The binder covers a patch on one face of the target, a nuclear transport factor 2 family protein from Archangiaceae (the sequence may be only one domain of it). A helix forms the middle of this patch and offers methionines and alanines, with glutamates among them. Strands on one side add a leucine, a phenylalanine and two arginines, and the loop after the helix adds a lysine, a proline and an asparagine. The whole account is computed: a structure prediction model supplies both the structures and the outcomes, and no experiment has tested them.

Target sequence: MSTADDKLAILEVMTSYFFALDALADPAALMSHYAPDAVWECYNYGEKEPALRFDSREQIEMVVAMEAAKPNPQLLRHHPSGTLFRELTATTAVTRTKVLVTAQHPEDPAPRVRNTATCEGRWSKLEQGWKLSQWTIFRDPAA

The starting binder is an 89-residue minibinder that meets this patch mostly with its second and third helices and the loop between them.

Starting binder sequence: MDEEERKKVKKAVKKFFEAVKKKEGLDEEELRKLLLKLAKELAAELPEDDDDDEEDWDFLLFMMNALYNKLMRIIKRNRRRRRRRRRRR

Here is the predicted structure of the unmutated complex.
């Protein structure tokens, strides 16, 4: 398997993950992007400790269920603008992706910028394909 | 959500925790259903204004995660205690 094939496969899964995050119509589909022992965390700008950290599948599932049940949800879009592969082996990878997130109430005439972030992905190649073993969001300052 | 509303959420979460930790025979699936119901009720009280939603939502996620972790530790401890009592008989 070539390095380019692995990179394309990871980018496809990441794109699928962003689509699933934006839609939140099917929590099981979103959860399928995570490895069994996945970690999700985020940091506010300049902070050394995570603002939120979920380090079990059950925690991530509960959060996904909460997000899917949010009343009056906005239309969210995650816009990646390129990905660096910091590490890549036959079975693991580390990515960094710049992400712009927009949000729109359906009644508004245009979307607004919600935030920007740098997202770090840690990936493992499993029997079912590449999966996220960790997703870390480094938030830029709030507007 | 202002500080007074956040105090109300914290109080509701604490009240829920105290009620649920006393329940006998609660399993993980039942706990998850109860927690999701609480989360929906608390989320329904959030203002619709976008500028406050992210901070309010992060606060709610933090509170629910802390609540889940505490209750799961209690459920797992109670299972071990029941197994030990059965063995010692």
């Amino acid at each position: 398997m070539s390095t380019a094939d692995d990179k394309l496969a990871i980018l496809e899964v990441m794109t699928s993950y962003f689509f699933a995050l934006d839609a939140l119509a099917d929590p099981a589909a979103l959860m399928s992007h995570y490895a069994p022992d996945a970690v999700w965390e985020c940091y506010n700008y300049g902070e050394k400790e995570p603002a939120l950290r979920f380090d079990s599948r059950e925690q991530i599932e509960m959060v996904v269920a909460m997000e899917a049940a949010k009343p009056n949800p906005q239309l969210l879009r995650h816009h990646p603008s390129g990905t660096l592969f910091r590490e890549l082996t036959a079975t693991t990878a580390v990515t960094r992706t710049k992400v712009l997130v927009t949000a729109q109430h359906p009644e508004d005439p245009a979307p607004r910028v919600r935030n920007t972030a740098t997202c770090e992905g840690r990936w493992s190649k499993l029997e079912q394909g590449w999966k996220l073993s960790q997703w870390t969001i480094f938030r830029d300052p709030a507007a | 959500m202002d500080e007074e509303e956040r105090k109300k959420v914290k109080k509701a979460v604490k009240k829920f925790f105290e009620a649920v930790k006393k329940k006998e025979g609660l399993d993980e699936e039942e706990l998850r259903k109860l927690l999701l119901k609480l989360a929906k009720e608390l989320a329904a009280e959030l203002p619709e204004d976008d500028d406050d939603d992210e901070e309010d939502w992060d606060f709610l996620l933090f509170m629910m995660n802390a609540l889940y972790n505490k209750l799961m530790r209690i459920i797992k401890r109670n299972r071990r205690r029941r197994r030990r009592r059965r063995r010692r008989r």

On the target, the central helix runs through Glu58, Gln59, Glu61, Met62, Ala65, Met66, Glu67 and Ala69. Leu52, Phe54, Arg114 and Arg139 lie on the strands, and Lys70, Pro71 and Asn72 on the loop. In the starting model, the binder's Trp57, Leu60, Leu61 and Met64 all contact Met66, while its Glu54 and Asp58 form salt bridges with Arg114 and Arg139. Each variant below is compared with the running best, which at first is this starting design.

The first variant carries W57K and N65Y, both on the binder's helix 3. It is predicted to bind far worse, and the starting design stays the running best. Trp57 lies over the target's Met66, Glu67 and Lys70 and hydrogen-bonds to Glu67; Asn65 touches Phe54 and hydrogen-bonds to Gln59. The model finds no reliable placement for the variant, so its new contacts can't be read. A likely factor is the loss of a broad aromatic surface over Met66, though the two mutations are not separated.

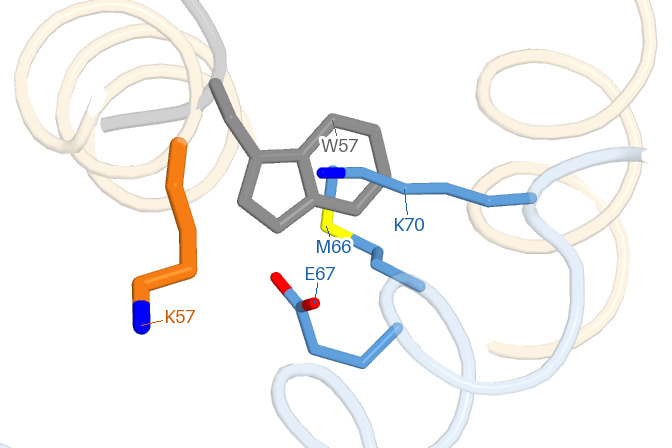
Close-up of W57K, with the old side chain in gray, the new one in orange and the target's Met66, Glu67 and Lys70 in blue. Here and below, any dashes link polar atoms that lie close in one sampled model; some don't hold up in repeat predictions, and the text doesn't count them.

The next variant returns to position 57 with a single mutation, W57F. Predicted affinity rises, and W57F is carried forward. Phe57 still covers the target's Met66, Glu67 and Lys70 but gives up the hydrogen bond to Glu67. This suggests that a nonpolar aromatic ring matters more here than that one polar contact. Nearby, Ala39 now reaches Met62 and Lys40 reaches Ala65.

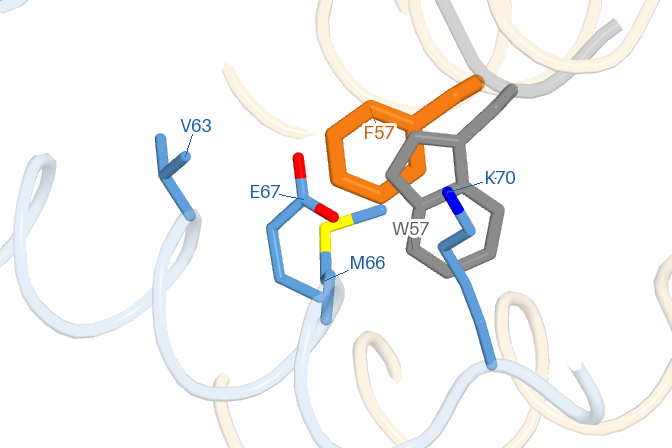
Close-up of W57F beside the target's Val63, Met66, Glu67 and Lys70.

Four mutations on helix 3 come together in the next variant: E54R, F57K, L60N and Y68Q. The modelled interaction gets much weaker, and the running best is kept. Before the change, Glu54 pairs with the target's Arg114, Phe57 and Leu60 cover Met66, and Tyr68 lies against Glu58 and Gln59. No dependable pose emerges afterwards. E54R probably sets positive charge against positive charge, but the loss belongs to the group as a whole.

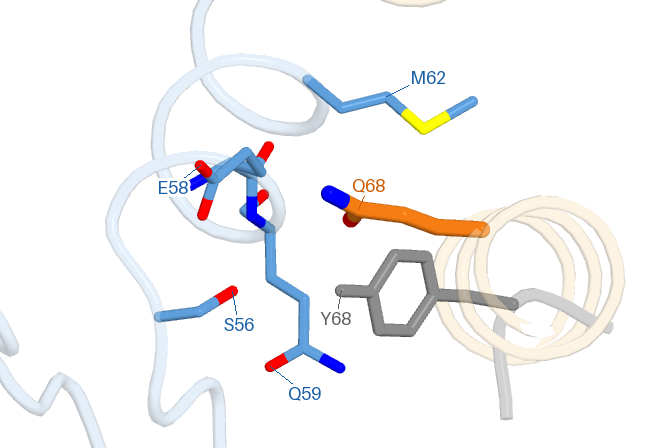
Close-up of Y68Q beside the target's Ser56, Glu58, Gln59 and Met62.

K40E, on helix 2, and L46A, in the loop that follows, make up the next variant. It is predicted to bind worse, so neither mutation is kept. Lys40 spans the target's Ala65 and Ala69, whereas Glu40 keeps only Ala69. Leu46 rests on Lys70, whereas Ala46 has just a slight contact with Pro71. Asp52 gains a salt bridge with Arg114, which evidently doesn't make up the difference. The smaller alanine may simply cover too little, though K40E could share the blame.

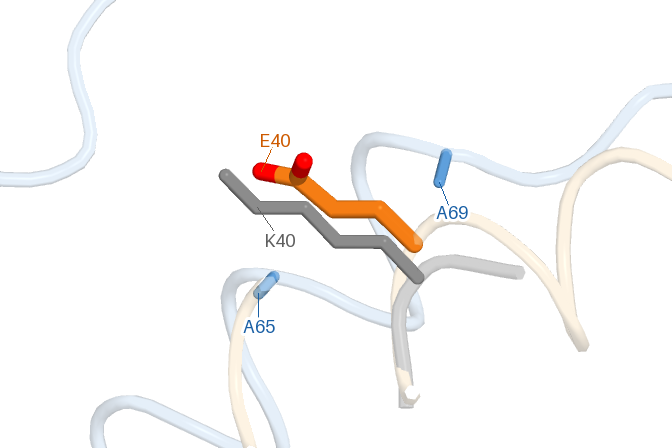
Close-up of K40E beside the target's Ala65 and Ala69.

The next variant combines A43I, L46F, E54N and L61S. A large predicted loss follows, and the running best stands. Ala43 sits against the target's Met66 and Ala69, Leu46 against Lys70, and Leu61 in a nonpolar group of Leu52, Phe54, Val63 and Met66. With the mutations in place, the model gives no trustworthy arrangement. L61S puts a small polar side chain where a large nonpolar one was, a plausible contributor, but nothing here isolates it.

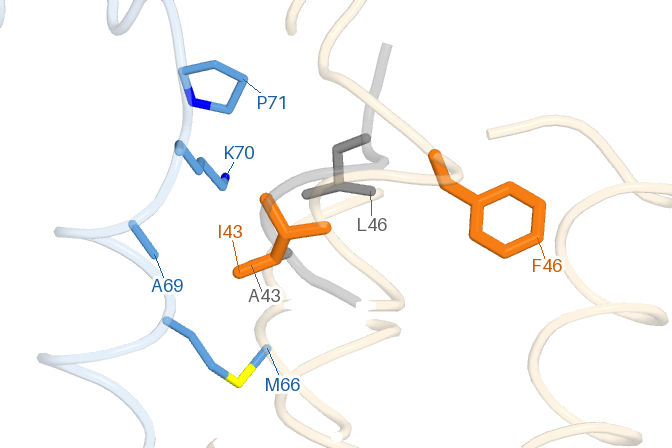
Close-up of A43I and L46F beside the target's Met66, Ala69, Lys70 and Pro71.

E54N is then tried alone. Predicted binding is essentially unchanged, and the running best keeps Glu54. Asn54 has no lasting contact with the target, so the salt bridge between Glu54 and the target's Arg114 disappears at no visible cost. In this setting, that charge pair seems to add little. The result also makes E54N an unlikely sole cause of the preceding loss.

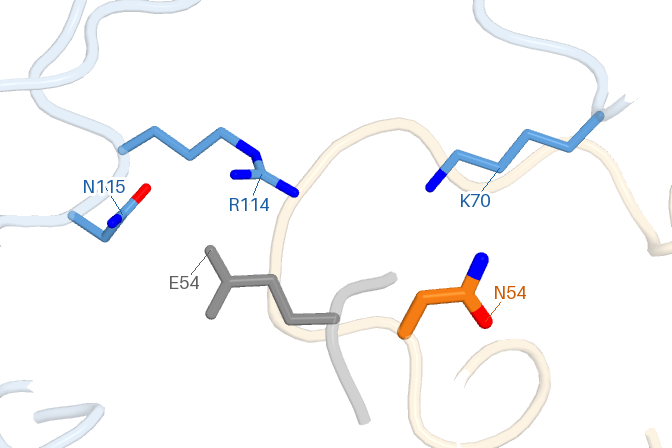
Close-up of E54N beside the target's Lys70, Arg114 and Asn115.

The next variant has R32Y and K40W on helix 2, with E54Q and F57E on helix 3. It is predicted to diminish binding severely, and all four are dropped. Arg32 contacts the target's Glu58 and forms a salt bridge with Glu61, a pairing that neutral tyrosine can't reproduce. F57E also brings a negative charge towards the target's Glu67, which probably hurts. The variant has no reliable pose, so the share of each mutation stays unknown.

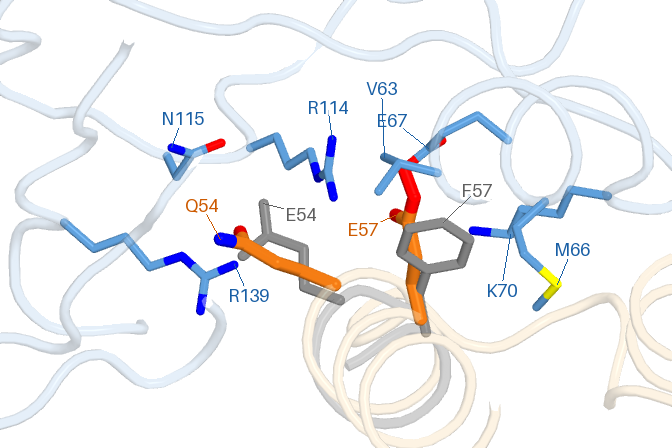
Close-up of F57E and E54Q beside the target's Val63, Met66, Glu67, Lys70, Arg114, Asn115 and Arg139.

E54D and L60I, two conservative mutations on helix 3, form the next variant. Predicted affinity falls, and the running best is unchanged. Asp54 makes no stable contact with the target, while Ile60 still touches Met66. Elsewhere, Ala39 loses Met62 and Met64 loses Met66, although Asp51 gains a salt bridge with Arg112. Since E54N also lost its target contact without penalty, that loss alone is a poor explanation, and the contacts don't settle the matter.

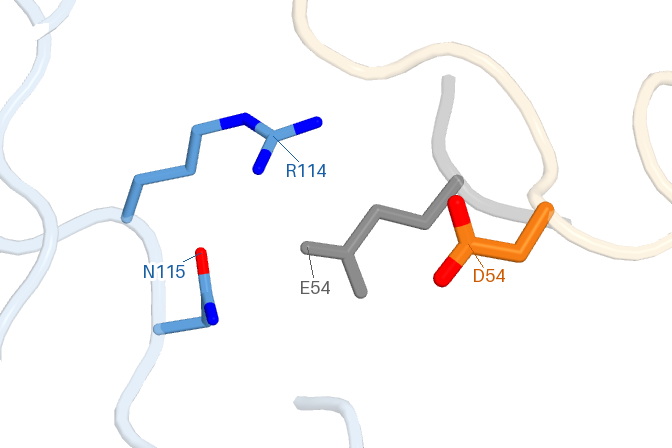
Close-up of E54D beside the target's Arg114 and Asn115.

Next come R32H on helix 2 and L61K on helix 3. The pair is predicted to bind better, and both mutations are carried forward. His32 touches the target's Glu58 and Glu61 and hydrogen-bonds to Glu61, replacing the arginine's salt bridge. Lys61 keeps Leu52, Val63 and Met66 in contact, gives up Phe54, and gains a salt bridge with Glu67. That new pairing of opposite charges is a reasonable source of the gain, but R32H may contribute too.

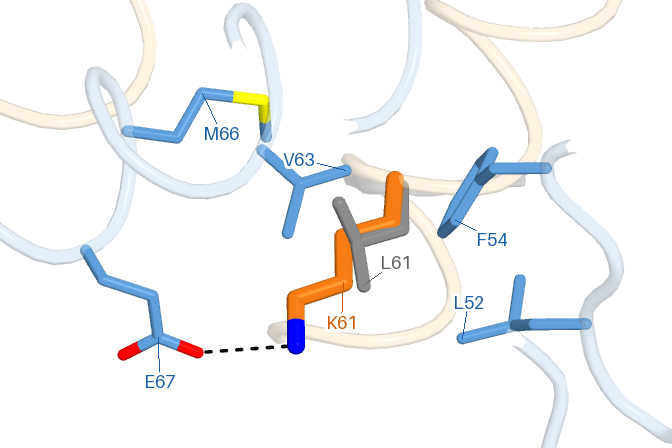
Close-up of L61K beside the target's Leu52, Phe54, Val63, Met66 and Glu67.

The following variant joins L46S and D51P in the loop to K61M and Y68K on helix 3. The predicted loss is large, and none of the four is kept. Met61 touches more nonpolar target residues than Lys61 did, including Phe54 and Met62, but it gives up the salt bridge with Glu67. Lys68 keeps only faint contact with Ser56, Gln59 and Met62, and Phe57 loses its hold on Met66 and Lys70. The missing charge pair may matter, yet the mutations can't be judged separately.

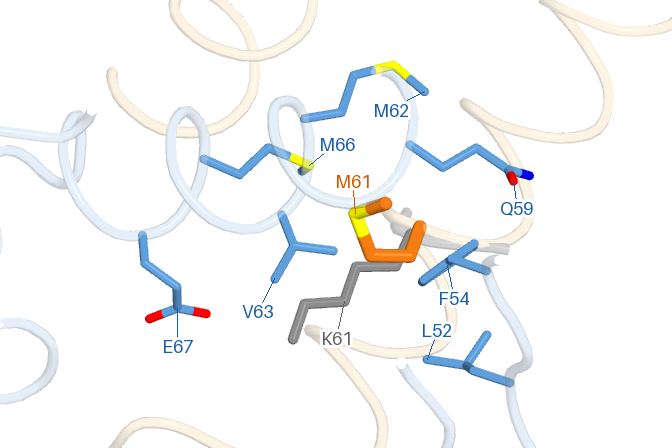
Close-up of K61M beside the target's Leu52, Phe54, Gln59, Met62, Val63, Met66 and Glu67.

A43G on helix 2 and M64V on helix 3 are paired next. The modelled interaction becomes far weaker, so the running best holds. Ala43 contacts the target's Met66, and Met64 contacts both Met62 and Met66. The variant has no dependable pose from which to read replacements. Both mutations shrink a nonpolar side chain facing methionine, so lost coverage is a fair guess, without showing which mutation costs more.

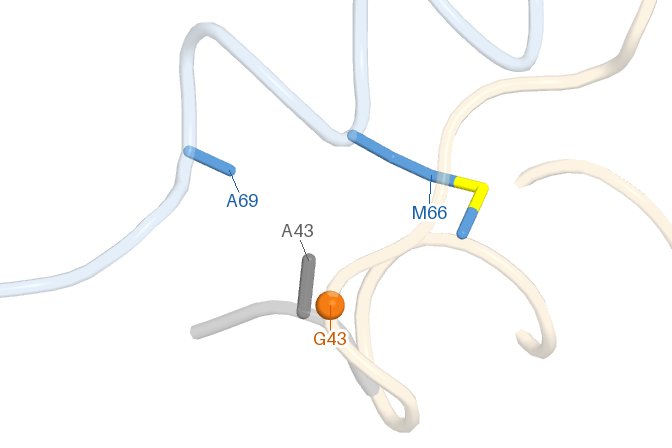
Close-up of A43G, laid onto the earlier design's pose, beside the target's Met66 and Ala69.

A43Q, A44G, E54Q and N65S make up the next variant. It is predicted to bind far worse and is set aside. Gln43 even adds a hydrogen bond to the backbone of the target's Met66. Against that, Gln54 loses the salt bridge that Glu54 now makes with Arg139, Ser65 loses a hydrogen bond to the backbone of Arg53, and His32 lets go of Glu58 and its hydrogen bond to Glu61. The lost charge pair is one possible reason among several.

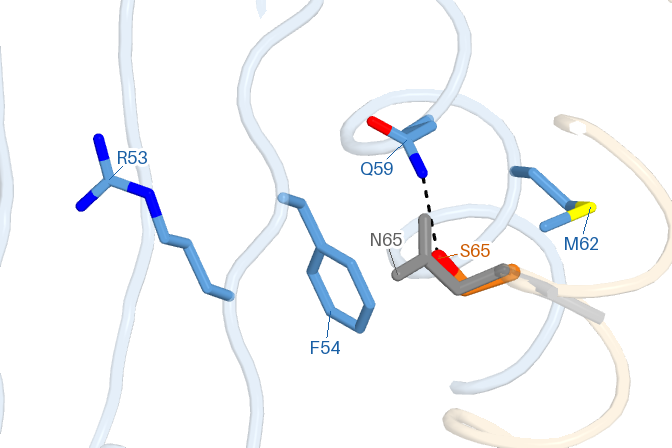
Close-up of N65S beside the target's Arg53, Phe54, Gln59 and Met62.

L36Y, on helix 2, is tested by itself. Predicted affinity drops, and Leu36 remains. Tyr36 touches the same target residues as the leucine, Glu61 and Met62, while Asn69 loses its hydrogen bond to Gln59. The larger, more polar side chain perhaps fits this place less well, but the contacts reveal little of the cause.

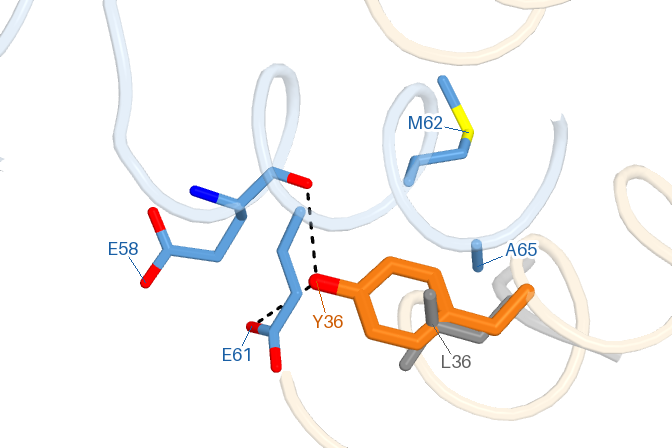
Close-up of L36Y beside the target's Glu58, Glu61, Met62 and Ala65.

The next variant pairs K21L on helix 1 with A39G on helix 2. It is predicted to boost binding, and both mutations join the running best. Position 21 has no lasting target contact before or after. Gly39 keeps only a marginal touch on the target's Met66 and loses Met62, while Leu36 shifts from Met62 to Ala65. These contacts don't explain the gain, and the pair doesn't show which mutation brings it.

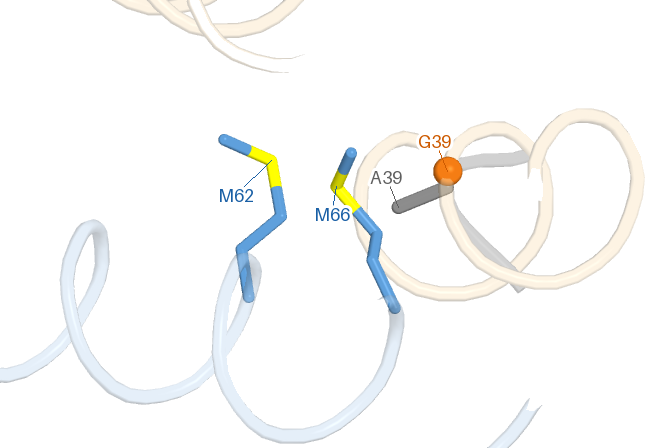
Close-up of A39G beside the target's Met62 and Met66.

G25D, in a loop of the binder, comes next. The prediction barely moves, and Gly25 is retained. Neither residue makes a stable contact with the target, which is consistent with the flat result.

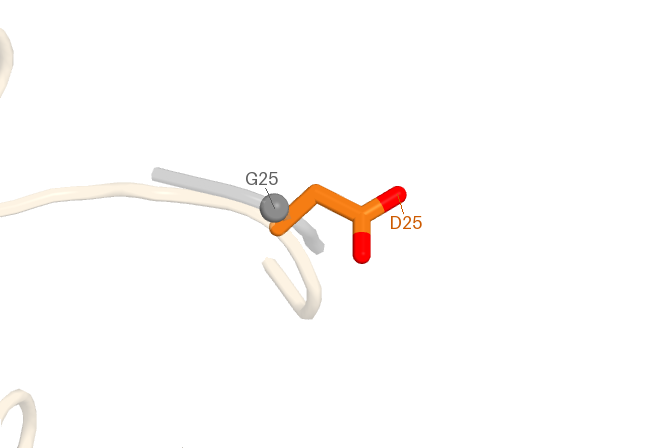
Close-up of G25D, where no target residue is close enough to be drawn.

The next variant brings together L36V, D50Y, N65V and K76R. A predicted gain follows, and all four are carried forward. Val36 contacts the target's Met62 in place of Glu61 and Ala65. Val65 stays against Phe54 but gives up the asparagine's hydrogen bonds to Gln59 and to the backbone of Arg53. Tyr50 loses a backbone hydrogen bond to Arg112, and position 76 lies away from the interface. Nonpolar valine probably suits Phe54, though the credit is shared among four mutations.

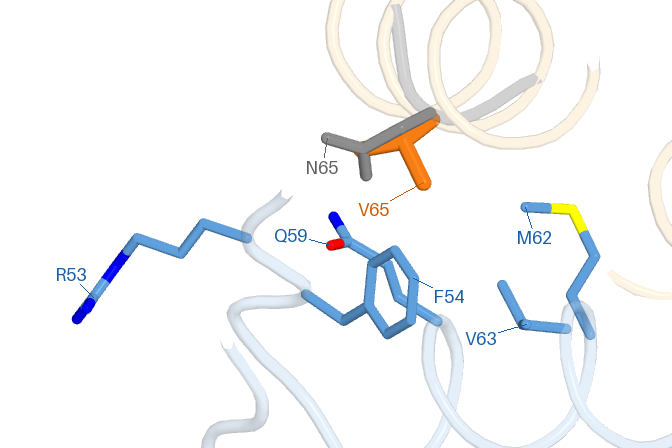
Close-up of N65V beside the target's Arg53, Phe54, Gln59, Met62 and Val63.

E48L, D58M, L60F and Y68F are combined next. Binding is predicted to be far worse, and the running best stays in place. Phe60 still meets the target's Met66, and Phe68 keeps Gln59 and Met62 while adding Glu58. The clearer losses lie elsewhere: Met58 can't form the salt bridge that Asp58 makes with Arg139, and Leu48 loses a backbone hydrogen bond to Asn72. Removing the negative charge opposite Arg139 is a likely contributor, not a proven one.

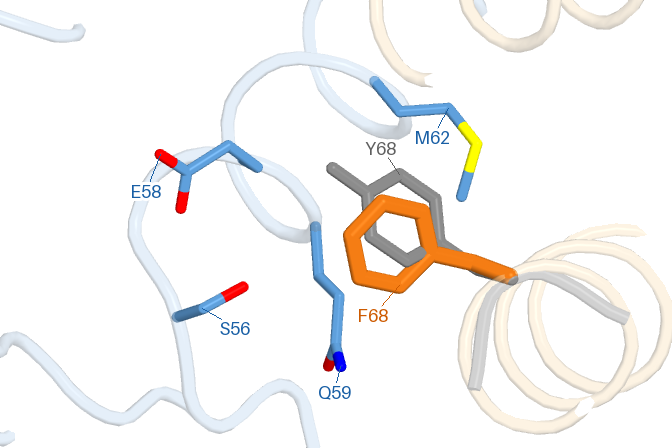
Close-up of Y68F beside the target's Ser56, Glu58, Gln59 and Met62.

Another variant contains L35F and A44V on helix 2, with F57M and L60N on helix 3. It brings a severe predicted loss, and none of its mutations is adopted. Phe57 covers the target's Met66, Glu67 and Lys70, and Leu60 also meets Met66; the variant itself has no reliable pose. L60N places a polar side chain against a nonpolar one, which probably counts against it, but the other three mutations may matter as well.

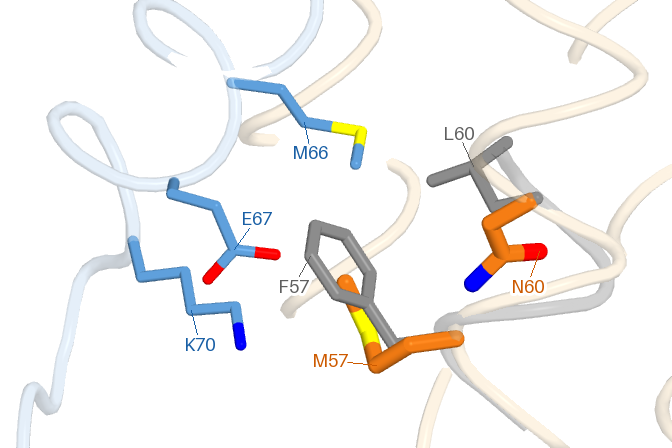
Close-up of F57M and L60N beside the target's Met66, Glu67 and Lys70.

The overall best is therefore the design that gained L36V, D50Y, N65V and K76R on top of W57F, R32H, L61K, K21L and A39G. Its predicted affinity is far above that of the starting design, and its modelled interface is confident.

Best binder sequence: MDEEERKKVKKAVKKFFEAVLKKEGLDEEELHKLLVKLGKELAAELPEDYDDDEEDFDFLKFMMVALYNKLMRIIRRNRRRRRRRRRRR

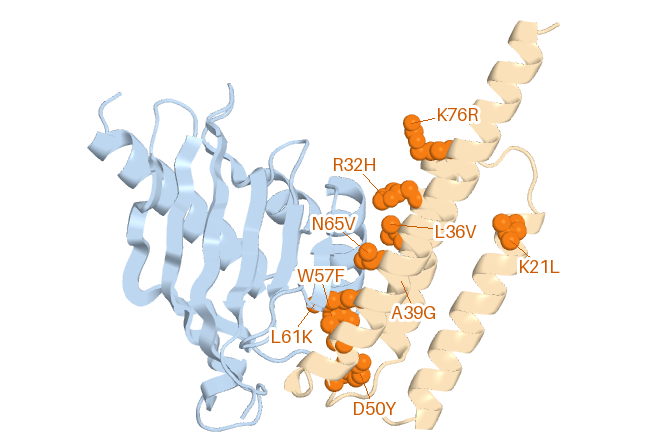
The whole final complex, with the target in pale blue, the binder in pale orange and the side chains that differ from the start as orange spheres.

What the predictions favor is a nonpolar center with charges matched around it. The target's Met66 is the main anchor. Position 57 wants a nonpolar aromatic side chain: phenylalanine alone improves on tryptophan, while lysine, glutamate and methionine appear only in variants that fare far worse. Leucine at 60 and methionine at 64 also suit the methionines, and every replacement tried there sits in a losing group. Alanine at 43 is best left alone, since isoleucine, glycine and glutamine all arrive with large losses.

Around that center, charge should answer charge. Lysine at 61 can pair with the target's Glu67 while still lying along Leu52 and Val63. Aspartate at 58 faces Arg139 and is worth keeping. Glutamate at 54 also pairs with Arg139 in the best design, but its value is less certain, because asparagine made no difference when tried alone in an earlier setting. Histidine at 32 works beside Glu58 and Glu61.

At the edges, valine at 65 suits Phe54, and tyrosine at 68 is favored over glutamine, lysine or phenylalanine, though each of those came with other mutations. Position 36 accepts leucine or valine, but tyrosine alone weakens the prediction. Lysine at 40 and leucine at 46 cover the far end of the helix and the start of the loop, and no substitute tried at either has helped.

The things to avoid are polar or negatively charged side chains over Met66, positive charge facing Arg114 and Arg139, and several changes at once among the central contacts. Because most of these mutations were tried in groups, the advice for any single position is a lead to test, not a settled rule.